Nanobody substitutions against a DsrE family protein

Target, a DsrE family protein from unclassified Allobranchiibius: MRIPDDQDPSVVMHLPDQTTLAAGLLSATNMRRELGQETVIEIVVQGAAVRHLCNDSDLSSTIKKTLLHGCTVAACGNSLRAQNLDPQLLIDGINVVPSAVAYVAQRQWRGAAYVRL

Starting nanobody, numbered sequentially like the target: EVQLVESGGGLVQAGGSLGLSCSASGLNVKNFPNGWYRQAPGKQREFVARIQPNGVTLYADTVKGRFTISRDNAKNTVYLQMNSLKPEDTAVYYCSSQDLFGRRYWGQGTLVTVSS

Predicted starting complex, target first:
Amino acid sequence: MRIPDDQDPSVVMHLPDQTTLAAGLLSATNMRRELGQETVIEIVVQGAAVRHLCNDSDLSSTIKKTLLHGCTVAACGNSLRAQNLDPQLLIDGINVVPSAVAYVAQRQWRGAAYVRL
Amino acid sequence: EVQLVESGGGLVQAGGSLGLSCSASGLNVKNFPNGWYRQAPGKQREFVARIQPNGVTLYADTVKGRFTISRDNAKNTVYLQMNSLKPEDTAVYYCSSQDLFGRRYWGQGTLVTVSS
């Protein structure tokens, strides 16, 4: 464990494919409503699903709504490269992490609840 | 190496105001949520405020309307403006942030004392 005591209630939602992306975004909004403002809610997207995180996506309004509820959205850097996607095309406020699975592991080591749909 | 350095703590009378700063190095404050937390003597550290990469802010109920979190990306600095201070706000205030690998970092804290 790299940092002792992480006392934030935390959730990392892992979305490894595109089939559950829209449902995951809506579920994160529900989690914010039910779990309150102190909860850290992180959505980590990998695989082909990352292509839906761009400005021209049909999901752009849903993603922006999720961000407005104080959730974070992170795209897997390895997945963006595999999809030949320029990170500058991502919706404002989406972060890039080098590896989704490594990021998810690190968050779980610090006590984040793991959620996958 | 990541470092977070808080400043601006001190003694202030009830009803007064105080501004805290958190200078970050080794990470960019714009990329992940940055937060302020506080710990009063004998109590657990509690959430105060968080600012998201897109600028959305979140506050604990106990400080909402009195405290404002903000960020200056060019200076890589996060701020907490505290207004209408109460003795109950007396605590050591910590800033916290994450890196791209999900690791969480804490500053050493700055003491705020609110006298009645």
């Amino acid at each position: 464990m790299r940092i002792p005591d992480d006392q934030d209630p935390s959730v990392v939602m892992h979305l490894p494919d595109q089939t559950t992306l829209a449902a995951g975004l809506l579920s994160a909004t529900n989690m914010r409503r039910e779990l309150g403002q102190e909860t850290v809610i992180e959505i980590v997207v990998q695989g082909a699903a990352v292509r839906h995180l761009c400005n021209d996506s049909d999901l752009s309004s849903t993603i922006k709504k999720t961000l407005l509820h104080g959730c974070t959205v992170a795209a897997c850097g390895n997945s963006l490269r595999a999809q030949n996607l320029d990170p500058q095309l991502l919706i404002d406020g989406i972060n890039v992490v080098p590896s989704a699975v490594a990021y998810v592991a690190q968050r779980q080591w610090r006590g984040a609840a793991y959620v996958r749909l | 190496e990541v470092q977070l350095v808080e400043s601006g703590g001190g003694l202030v009378q009830a009803g007064g105001s105080l501004g805290l700063s958190c200078s970050a190095s080794g990470l960019n404050v714009k990329n992940f949520p940055n937060g302020w937390y506080r710990q009063a003597p004998g109590k657990q550290r509690e959430f105060v405020a968080r600012i998201q990469p897109n600028g959305v802010t979140l506050y604990a109920d106990t400080v909402k309307g009195r405290f404002t979190i903000s960020r200056d990306n060019a200076k890589n600095t996060v701020y907490l403006q505290m207004n209408s201070l109460k003795p109950e706000d007396t605590a050591v205030y910590y800033c916290s942030s994450q890196d791209l690998f999900g690791r969480r970092y804490w500053g050493q804290g700055t003491l705020v004392t609110v006298s009645s």

All structures and binding effects here are model predictions, and experiments might show something different.

1. The first step made Pro53Arg in the nanobody's CDR2 and Phe101Leu in its CDR3. Pro53 had grazed target Thr72, Gly93 and Asn95, while Phe101 lay against target Pro98. Predicted affinity was higher, and this became the working design. In a shifted pose, Arg53 hydrogen-bonded to target Asn95, and Leu101 met target Gln106 and made a backbone hydrogen bond to Arg110. These contacts may have outweighed those lost by binder Asn31 and Phe32.

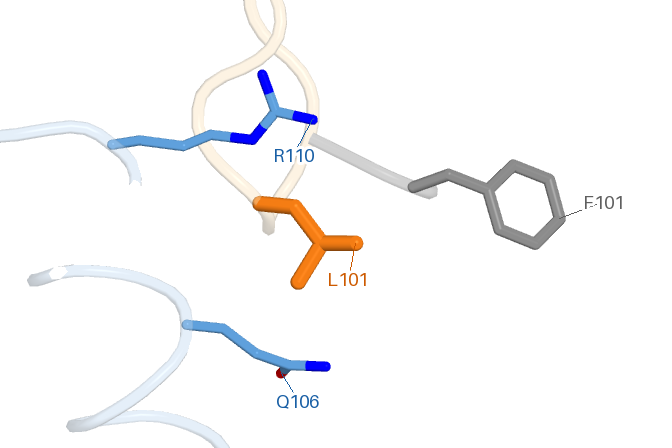
Phe101Leu near target Gln106 and Arg110, with the old binder laid onto the new pose (old side chain gray, new orange, target residues blue). Each close-up shows one of several predicted models, with close polar atoms joined by dashes; some don't hold up in repeat predictions, and the text doesn't count them.

2. Asn54Leu and Val56Ala in CDR2 came with Leu101Ile. Asn54 had brushed target Leu67, Val56 rested on target Leu68, and Leu101 engaged target Gln106 and Arg110. The calculation strongly disfavored the set, which was dropped. Leu54 reached target Gly93 and Ala56 still met Leu68, but Ile101 only skimmed Arg110, and binder Leu100 lost a backbone hydrogen bond to target Tyr103. A looser CDR3 may have been responsible.

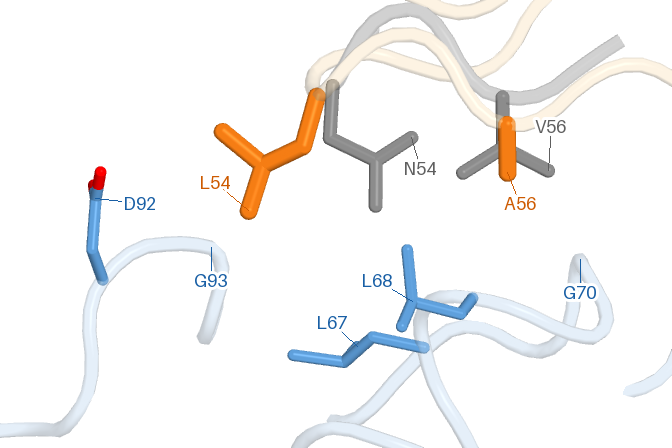
Val56Ala and Asn54Leu near target Leu67, Leu68 and Gly93.

3. Leu101Val, Gly102Arg and Arg103Met changed three neighbors in CDR3. Leu101 had contacted target Gln106 and Arg110, Gly102 made only glancing contacts, and Arg103 pressed against the like-charged target Arg110. The trio was predicted to strengthen binding and was kept. Val101 nestled against target Tyr103, Gln106 and Arg107, Arg102's backbone bonded to Arg110, and Met103 hardly touched it. Binder Leu100 also engaged target Arg107. Closer packing and relief of charge repulsion may both have helped.

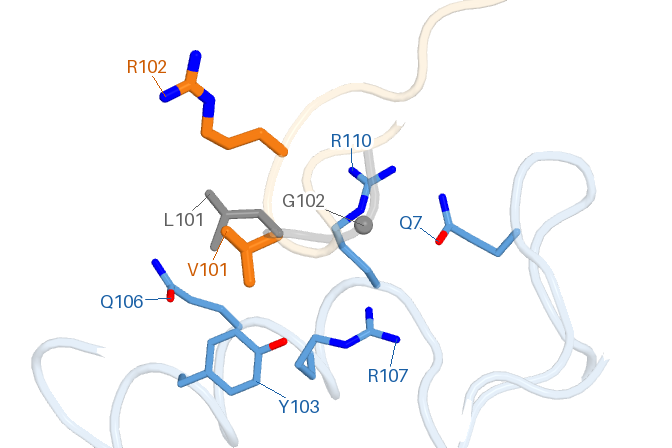
Leu101Val and Gly102Arg near target Tyr103, Gln106, Arg107 and Arg110.

4. Val56His was paired with Leu100Met. Val56 had sat on target Leu68, while Leu100 lay against target Arg107 and bonded through its backbone to Arg107 and Arg110. Predicted affinity was much lower, so the working design stood. No reliable pose emerged, leaving the cause open, though a larger, polar histidine may fit poorly against a leucine.

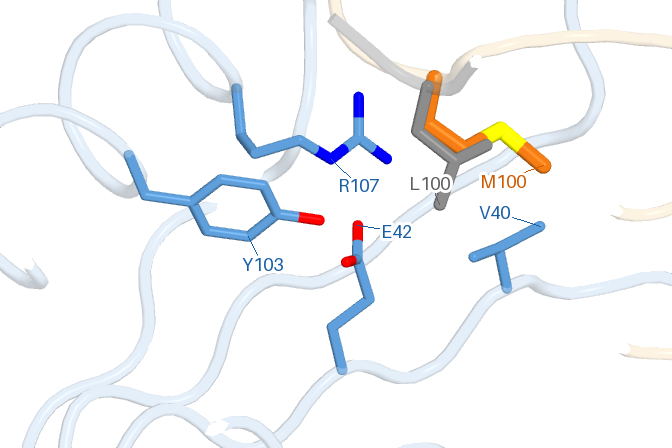
Leu100Met near target Val40, Glu42, Tyr103 and Arg107.

5. Next came Arg50Asp in CDR2 and Arg104Phe in CDR3. Both arginines had formed salt bridges with target Asp8, and Arg50 also hydrogen-bonded to the backbone of target Glu38. The pair was predicted to weaken binding sharply and was discarded. The model could not place the variant with confidence. Removing both positive partners of Asp8 while adding a negative charge nearby was the likely problem.

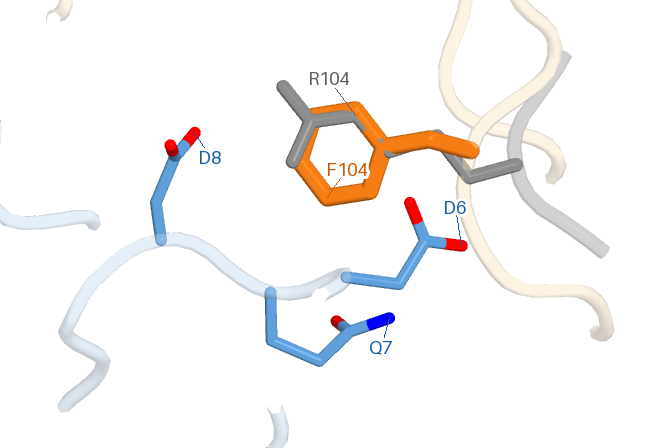
Arg104Phe near target Asp6, Gln7 and Asp8, laid onto the earlier design's pose.

6. This step combined Gln52Leu in CDR2 with Met103Asp. Gln52 had hydrogen-bonded to the backbone of target Gly70, and Met103 just reached target Arg110. The variant outperformed the working design in silico and replaced it. Leu52 lay against Gly70, Asp103 contacted target Arg2, and a backbone bond to Arg110 passed from binder Leu100 to Val101. Leucine may cover the exposed glycine well, and aspartate may suit the nearby arginines, although no salt bridge appeared.

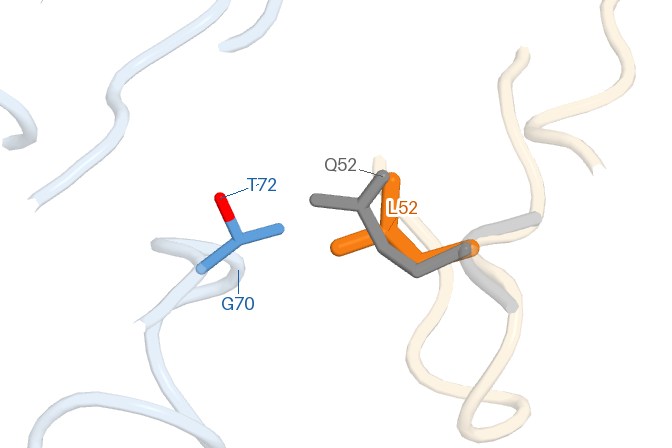
Gln52Leu near target Gly70 and Thr72.

7. Val56Asp and Arg102Ser altered the residue resting on target Leu68 and one whose backbone bonded to target Arg110. They were predicted to diminish binding greatly and were not kept. With no dependable pose, the reason could only be inferred: placing a carboxylate against a hydrophobic side chain is usually costly.

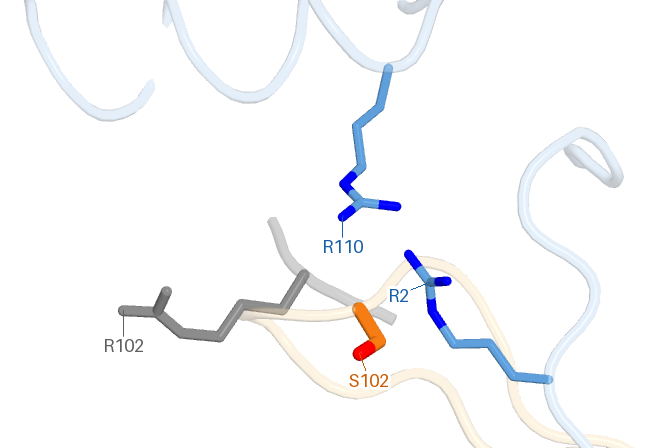
Arg102Ser near target Arg2 and Arg110, laid onto the earlier design's pose.

8. Asn54Phe and Tyr59Phe in CDR2 accompanied Val101Tyr. Asn54 had skimmed target Leu67 and Gly93, Tyr59 grazed target Gln37, and Val101 engaged target Tyr103, Gln106, Arg107 and Arg110. This variant underperformed badly in silico and was set aside. Phe54 met target Asp92 and Gly93, while Tyr101 lay against target Val97, Pro98 and Tyr103, and binder Leu100 lost hold of Arg107. The ring may have been too bulky for valine's place.

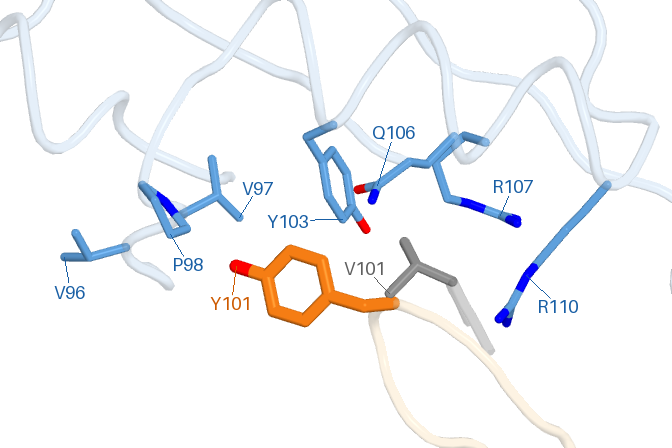
Val101Tyr near target Val97, Pro98, Tyr103, Gln106, Arg107 and Arg110.

9. Arg50Lys was tried with Asp103Thr. Arg50 had bound target Asp8 and the Glu38 backbone, and Asp103 touched target Arg2. Predicted affinity fell, and the working design remained. Lys50 kept both of arginine's interactions, while Thr103 left Arg2 and only brushed target Arg110. Either the lost acid or lysine's more limited hydrogen-bonding geometry could have accounted for the decline.

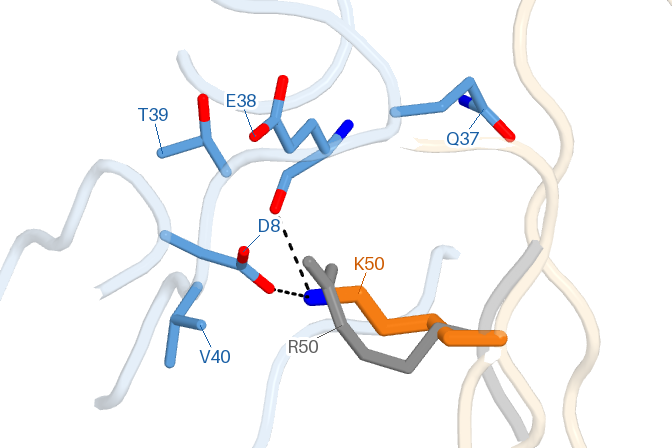
Arg50Lys near target Asp8, Gln37 and Glu38.

10. Arg50Asn and Val101Tyr changed a partner of target Asp8 and Glu38 along with the valine lying against target Tyr103, Gln106 and Arg107. The pair was heavily disfavored by the calculation and went no further. The pose was uncertain. A short, neutral asparagine cannot form the salt bridge, and tyrosine may have crowded the helical target surface beside CDR3.

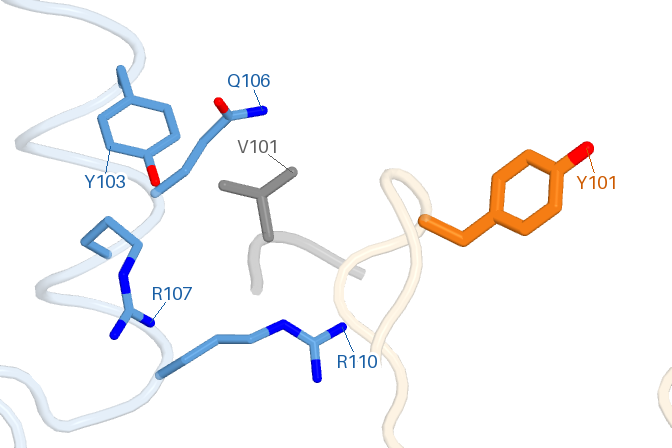
Val101Tyr near target Tyr103, Gln106, Arg107 and Arg110, laid onto the earlier design's pose.

11. Tyr59Phe returned, now with Asp103Glu. Tyr59 had made slight contact with target Gln37, and Asp103 sat against target Arg2. Predicted affinity was essentially unchanged, and the working design was retained. Phe59 still grazed Gln37, Glu103 skimmed target Arg110 instead of Arg2, and binder Val101 lost its backbone bond to Arg110. This suggested that the hydroxyl at 59 mattered little, and that charge at 103 counted for more than the exact contact.

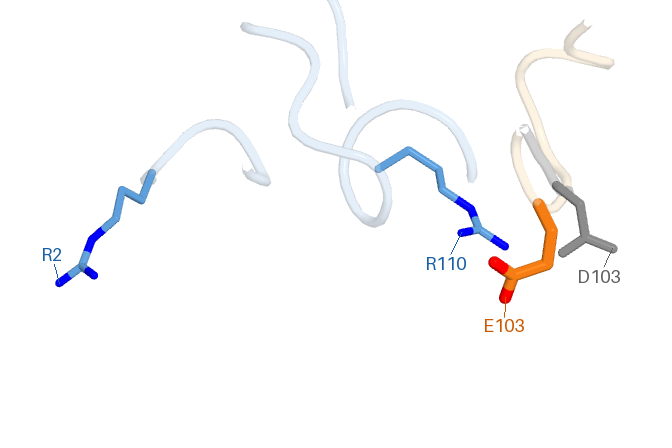
Asp103Glu near target Arg2 and Arg110.

12. Arg50His, Asp103Gly and Tyr105Lys were made together. Arg50 had held target Asp8 and Glu38, Asp103 met target Arg2, and Tyr105 in CDR3 had no consistent target contact. The combination was predicted to weaken binding severely and was abandoned. No trustworthy pose was found. Histidine, shorter and mostly uncharged, probably could not stand in for arginine, though the CDR3 substitutions may have contributed.

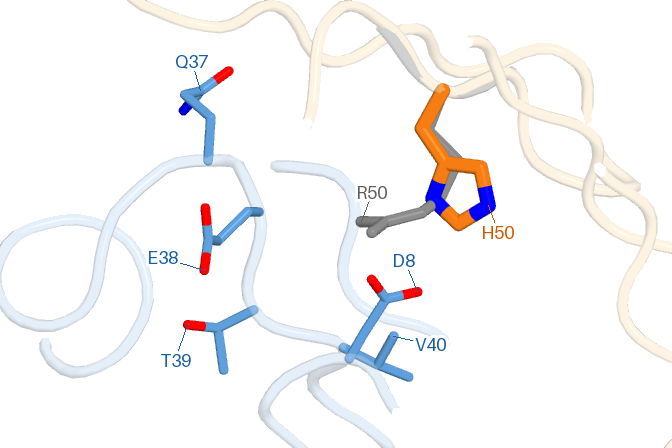
Arg50His near target Asp8, Gln37 and Glu38, laid onto the earlier design's pose.

13. Leu58Asn in CDR2 joined Leu100Glu and Arg104Asn. Leu58 had rested on target Arg32, Gln37 and Gly70, Leu100 engaged target Arg107, and Arg104 paired with target Asp8. The calculation put this variant far below the working design, which stayed. Its placement was unresolved. Two hydrophobic side chains and a salt bridge had been removed at once, and any of these losses could have mattered.

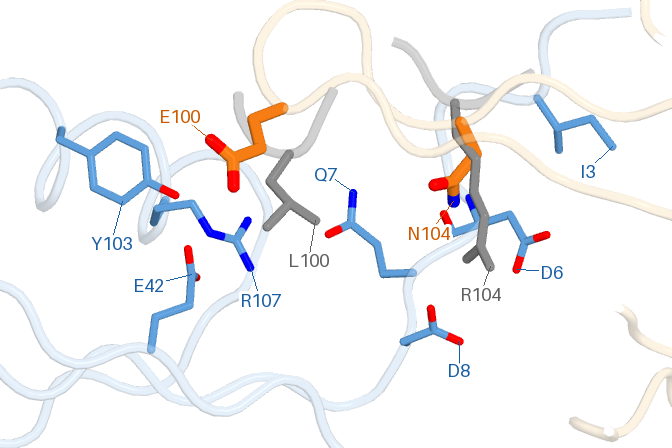
Leu100Glu and Arg104Asn near target Asp8, Glu42, Tyr103 and Arg107, laid onto the earlier design's pose.

14. Leu52Phe and Asn54Asp both fell in CDR2, where Leu52 had covered target Gly70 and Asn54 lightly touched target Leu67 and Gly93. Much lower predicted affinity ruled the pair out. The model offered no firm pose to explain it. Phenylalanine may have been too large beside Gly70, or the new charge may have been poorly accommodated.

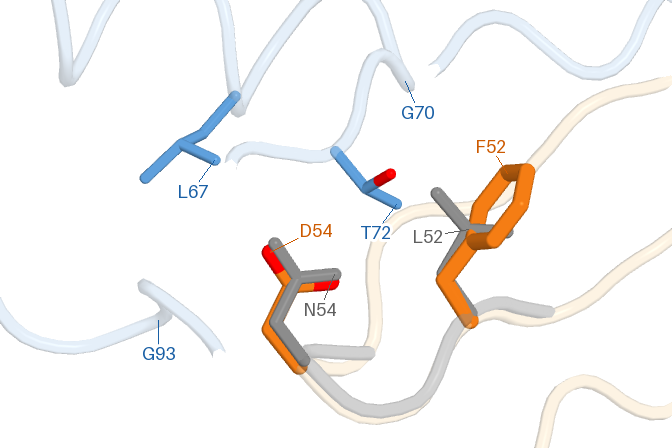
Leu52Phe and Asn54Asp near target Leu67, Gly70 and Gly93, laid onto the earlier design's pose.

15. Arg50Tyr was combined with Tyr105Val. Arg50 had bonded to target Asp8 and Glu38, whereas Tyr105 had no stable partner on the target. The substitutions were predicted to diminish binding markedly and were left behind. No convincing pose resulted. As in steps 5, 10 and 12, losing the positive charge at 50 was a plausible cause, though it was never tested alone.

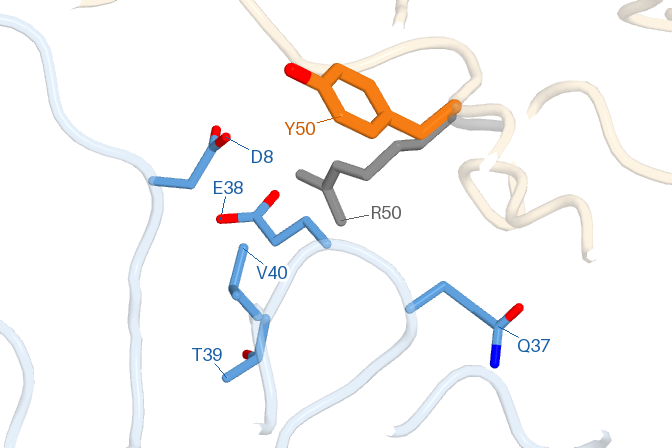
Arg50Tyr near target Asp8, Gln37 and Glu38, laid onto the earlier design's pose.

16. Arg102Gly and Asp103Arg restored two starting residues. Arg102's backbone had bonded to target Arg110, and Asp103 contacted target Arg2. The variant underperformed in silico and was not adopted. Gly102 made only faint contacts, and Arg103 again sat near the like-charged Arg110. Binder Leu100 lost target Arg107, and Val101 lost target Tyr103. Repulsion and a more flexible loop were both plausible reasons.

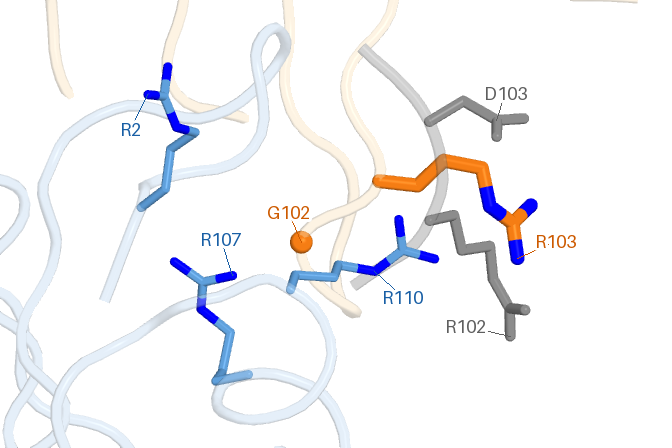
Asp103Arg and Arg102Gly near target Arg2, Arg107 and Arg110.

17. Val101Leu was paired with Arg102Gly. Val101 had lain against target Tyr103, Gln106 and Arg107, and both residues had backbone bonds to target Arg110. The calculation disfavored the pair, so the working design held. Leu101 kept only Tyr103 and Gln106, and both bonds to Arg110 disappeared. Binder Leu100 gained a backbone bond to target Tyr103 but stopped packing against Arg107. Glycine, shared with step 16, may have loosened the loop.

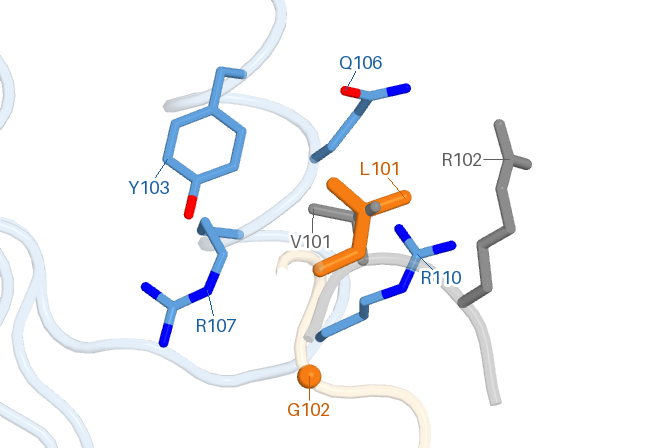
Val101Leu and Arg102Gly near target Tyr103, Gln106, Arg107 and Arg110.

18. Leu58Phe and Tyr59His changed adjacent CDR2 residues. Leu58 had met target Arg32, Gln37 and Gly70, and Tyr59 brushed Gln37. Predicted affinity dropped steeply, and neither was carried forward. Both new residues kept the same partners, so local contacts did not explain the result. Farther away, binder Leu100 and Val101 lost backbone bonds to target Arg107 and Arg110, perhaps because the larger ring at 58 nudged the nanobody.

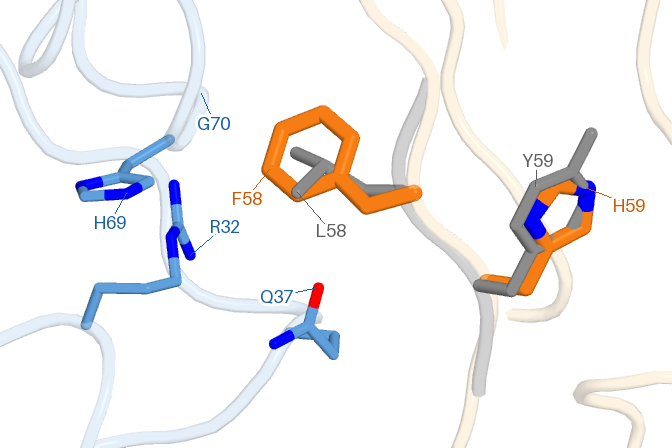
Leu58Phe and Tyr59His near target Arg32, Gln37 and Gly70.

19. Val56Thr, Leu58Gln and Asp103Gln were introduced together. Val56 had touched target Leu68, Leu58 lay on target Arg32, Gln37 and Gly70, and Asp103 met target Arg2. The set was predicted to weaken binding considerably and was dropped. The pose could not be settled. Making two hydrophobic contacts polar probably hurt, as may the loss of the acid.

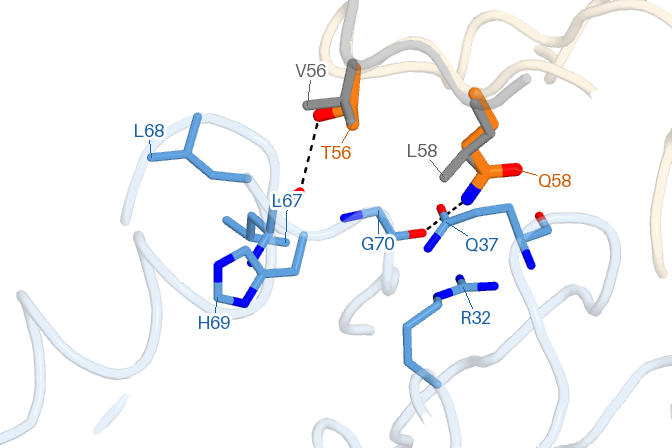
Leu58Gln and Val56Thr near target Arg32, Gln37, Leu68 and Gly70, laid onto the earlier design's pose.

The best design overall came from step 6 and carried Gln52Leu, Pro53Arg, Phe101Val, Gly102Arg and Arg103Asp relative to the start. Its predicted affinity was far higher than the starting nanobody's, and its interface was modelled with confidence.

Final sequence: EVQLVESGGGLVQAGGSLGLSCSASGLNVKNFPNGWYRQAPGKQREFVARILRNGVTLYADTVKGRFTISRDNAKNTVYLQMNSLKPEDTAVYYCSSQDLVRDRYWGQGTLVTVSS

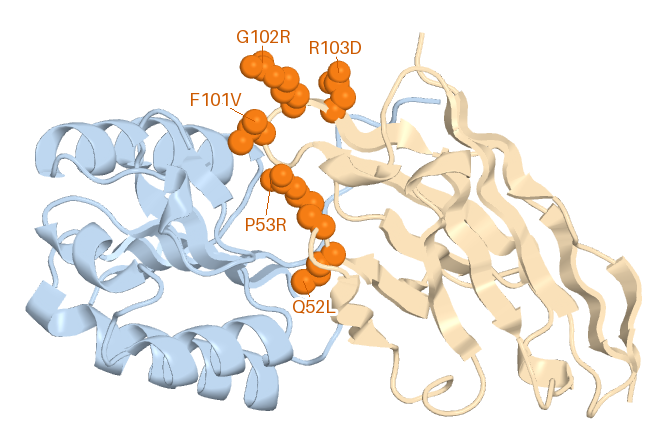
The final complex, with the target pale blue, the binder pale orange and side chains that differ from the start as orange spheres.

Because substitutions always came in groups, the preferences at single positions remain inferences. Around target Asp8, the predictions favored positive partners: binder Arg50 and Arg104 formed salt bridges there, supported by a hydrogen bond from framework Tyr37. Framework Phe47 and Trp106 added contacts with target Glu38 and Asp6, respectively.

Along target Leu68, Gly70 and their surroundings, the predictions favored modest aliphatic side chains at binder Leu52, Val56 and Leu58, with Arg53 reaching target Asn95. Against target Tyr103, Gln106, Arg107 and Arg110, they favored binder Leu100, a compact Val101 and Arg102, with hydrogen bonds supplied by the loop's backbone. At binder position 103, near target Arg2 and Arg110, an acid fared best, whether aspartate or glutamate.

The designs to avoid, by these predictions, were those that replaced binder Arg50 or Arg104, put polar residues at 56 or 58, placed aromatic rings at 52, 58 or 101, returned glycine to 102, or set a positive charge at 103 beside the target's arginines.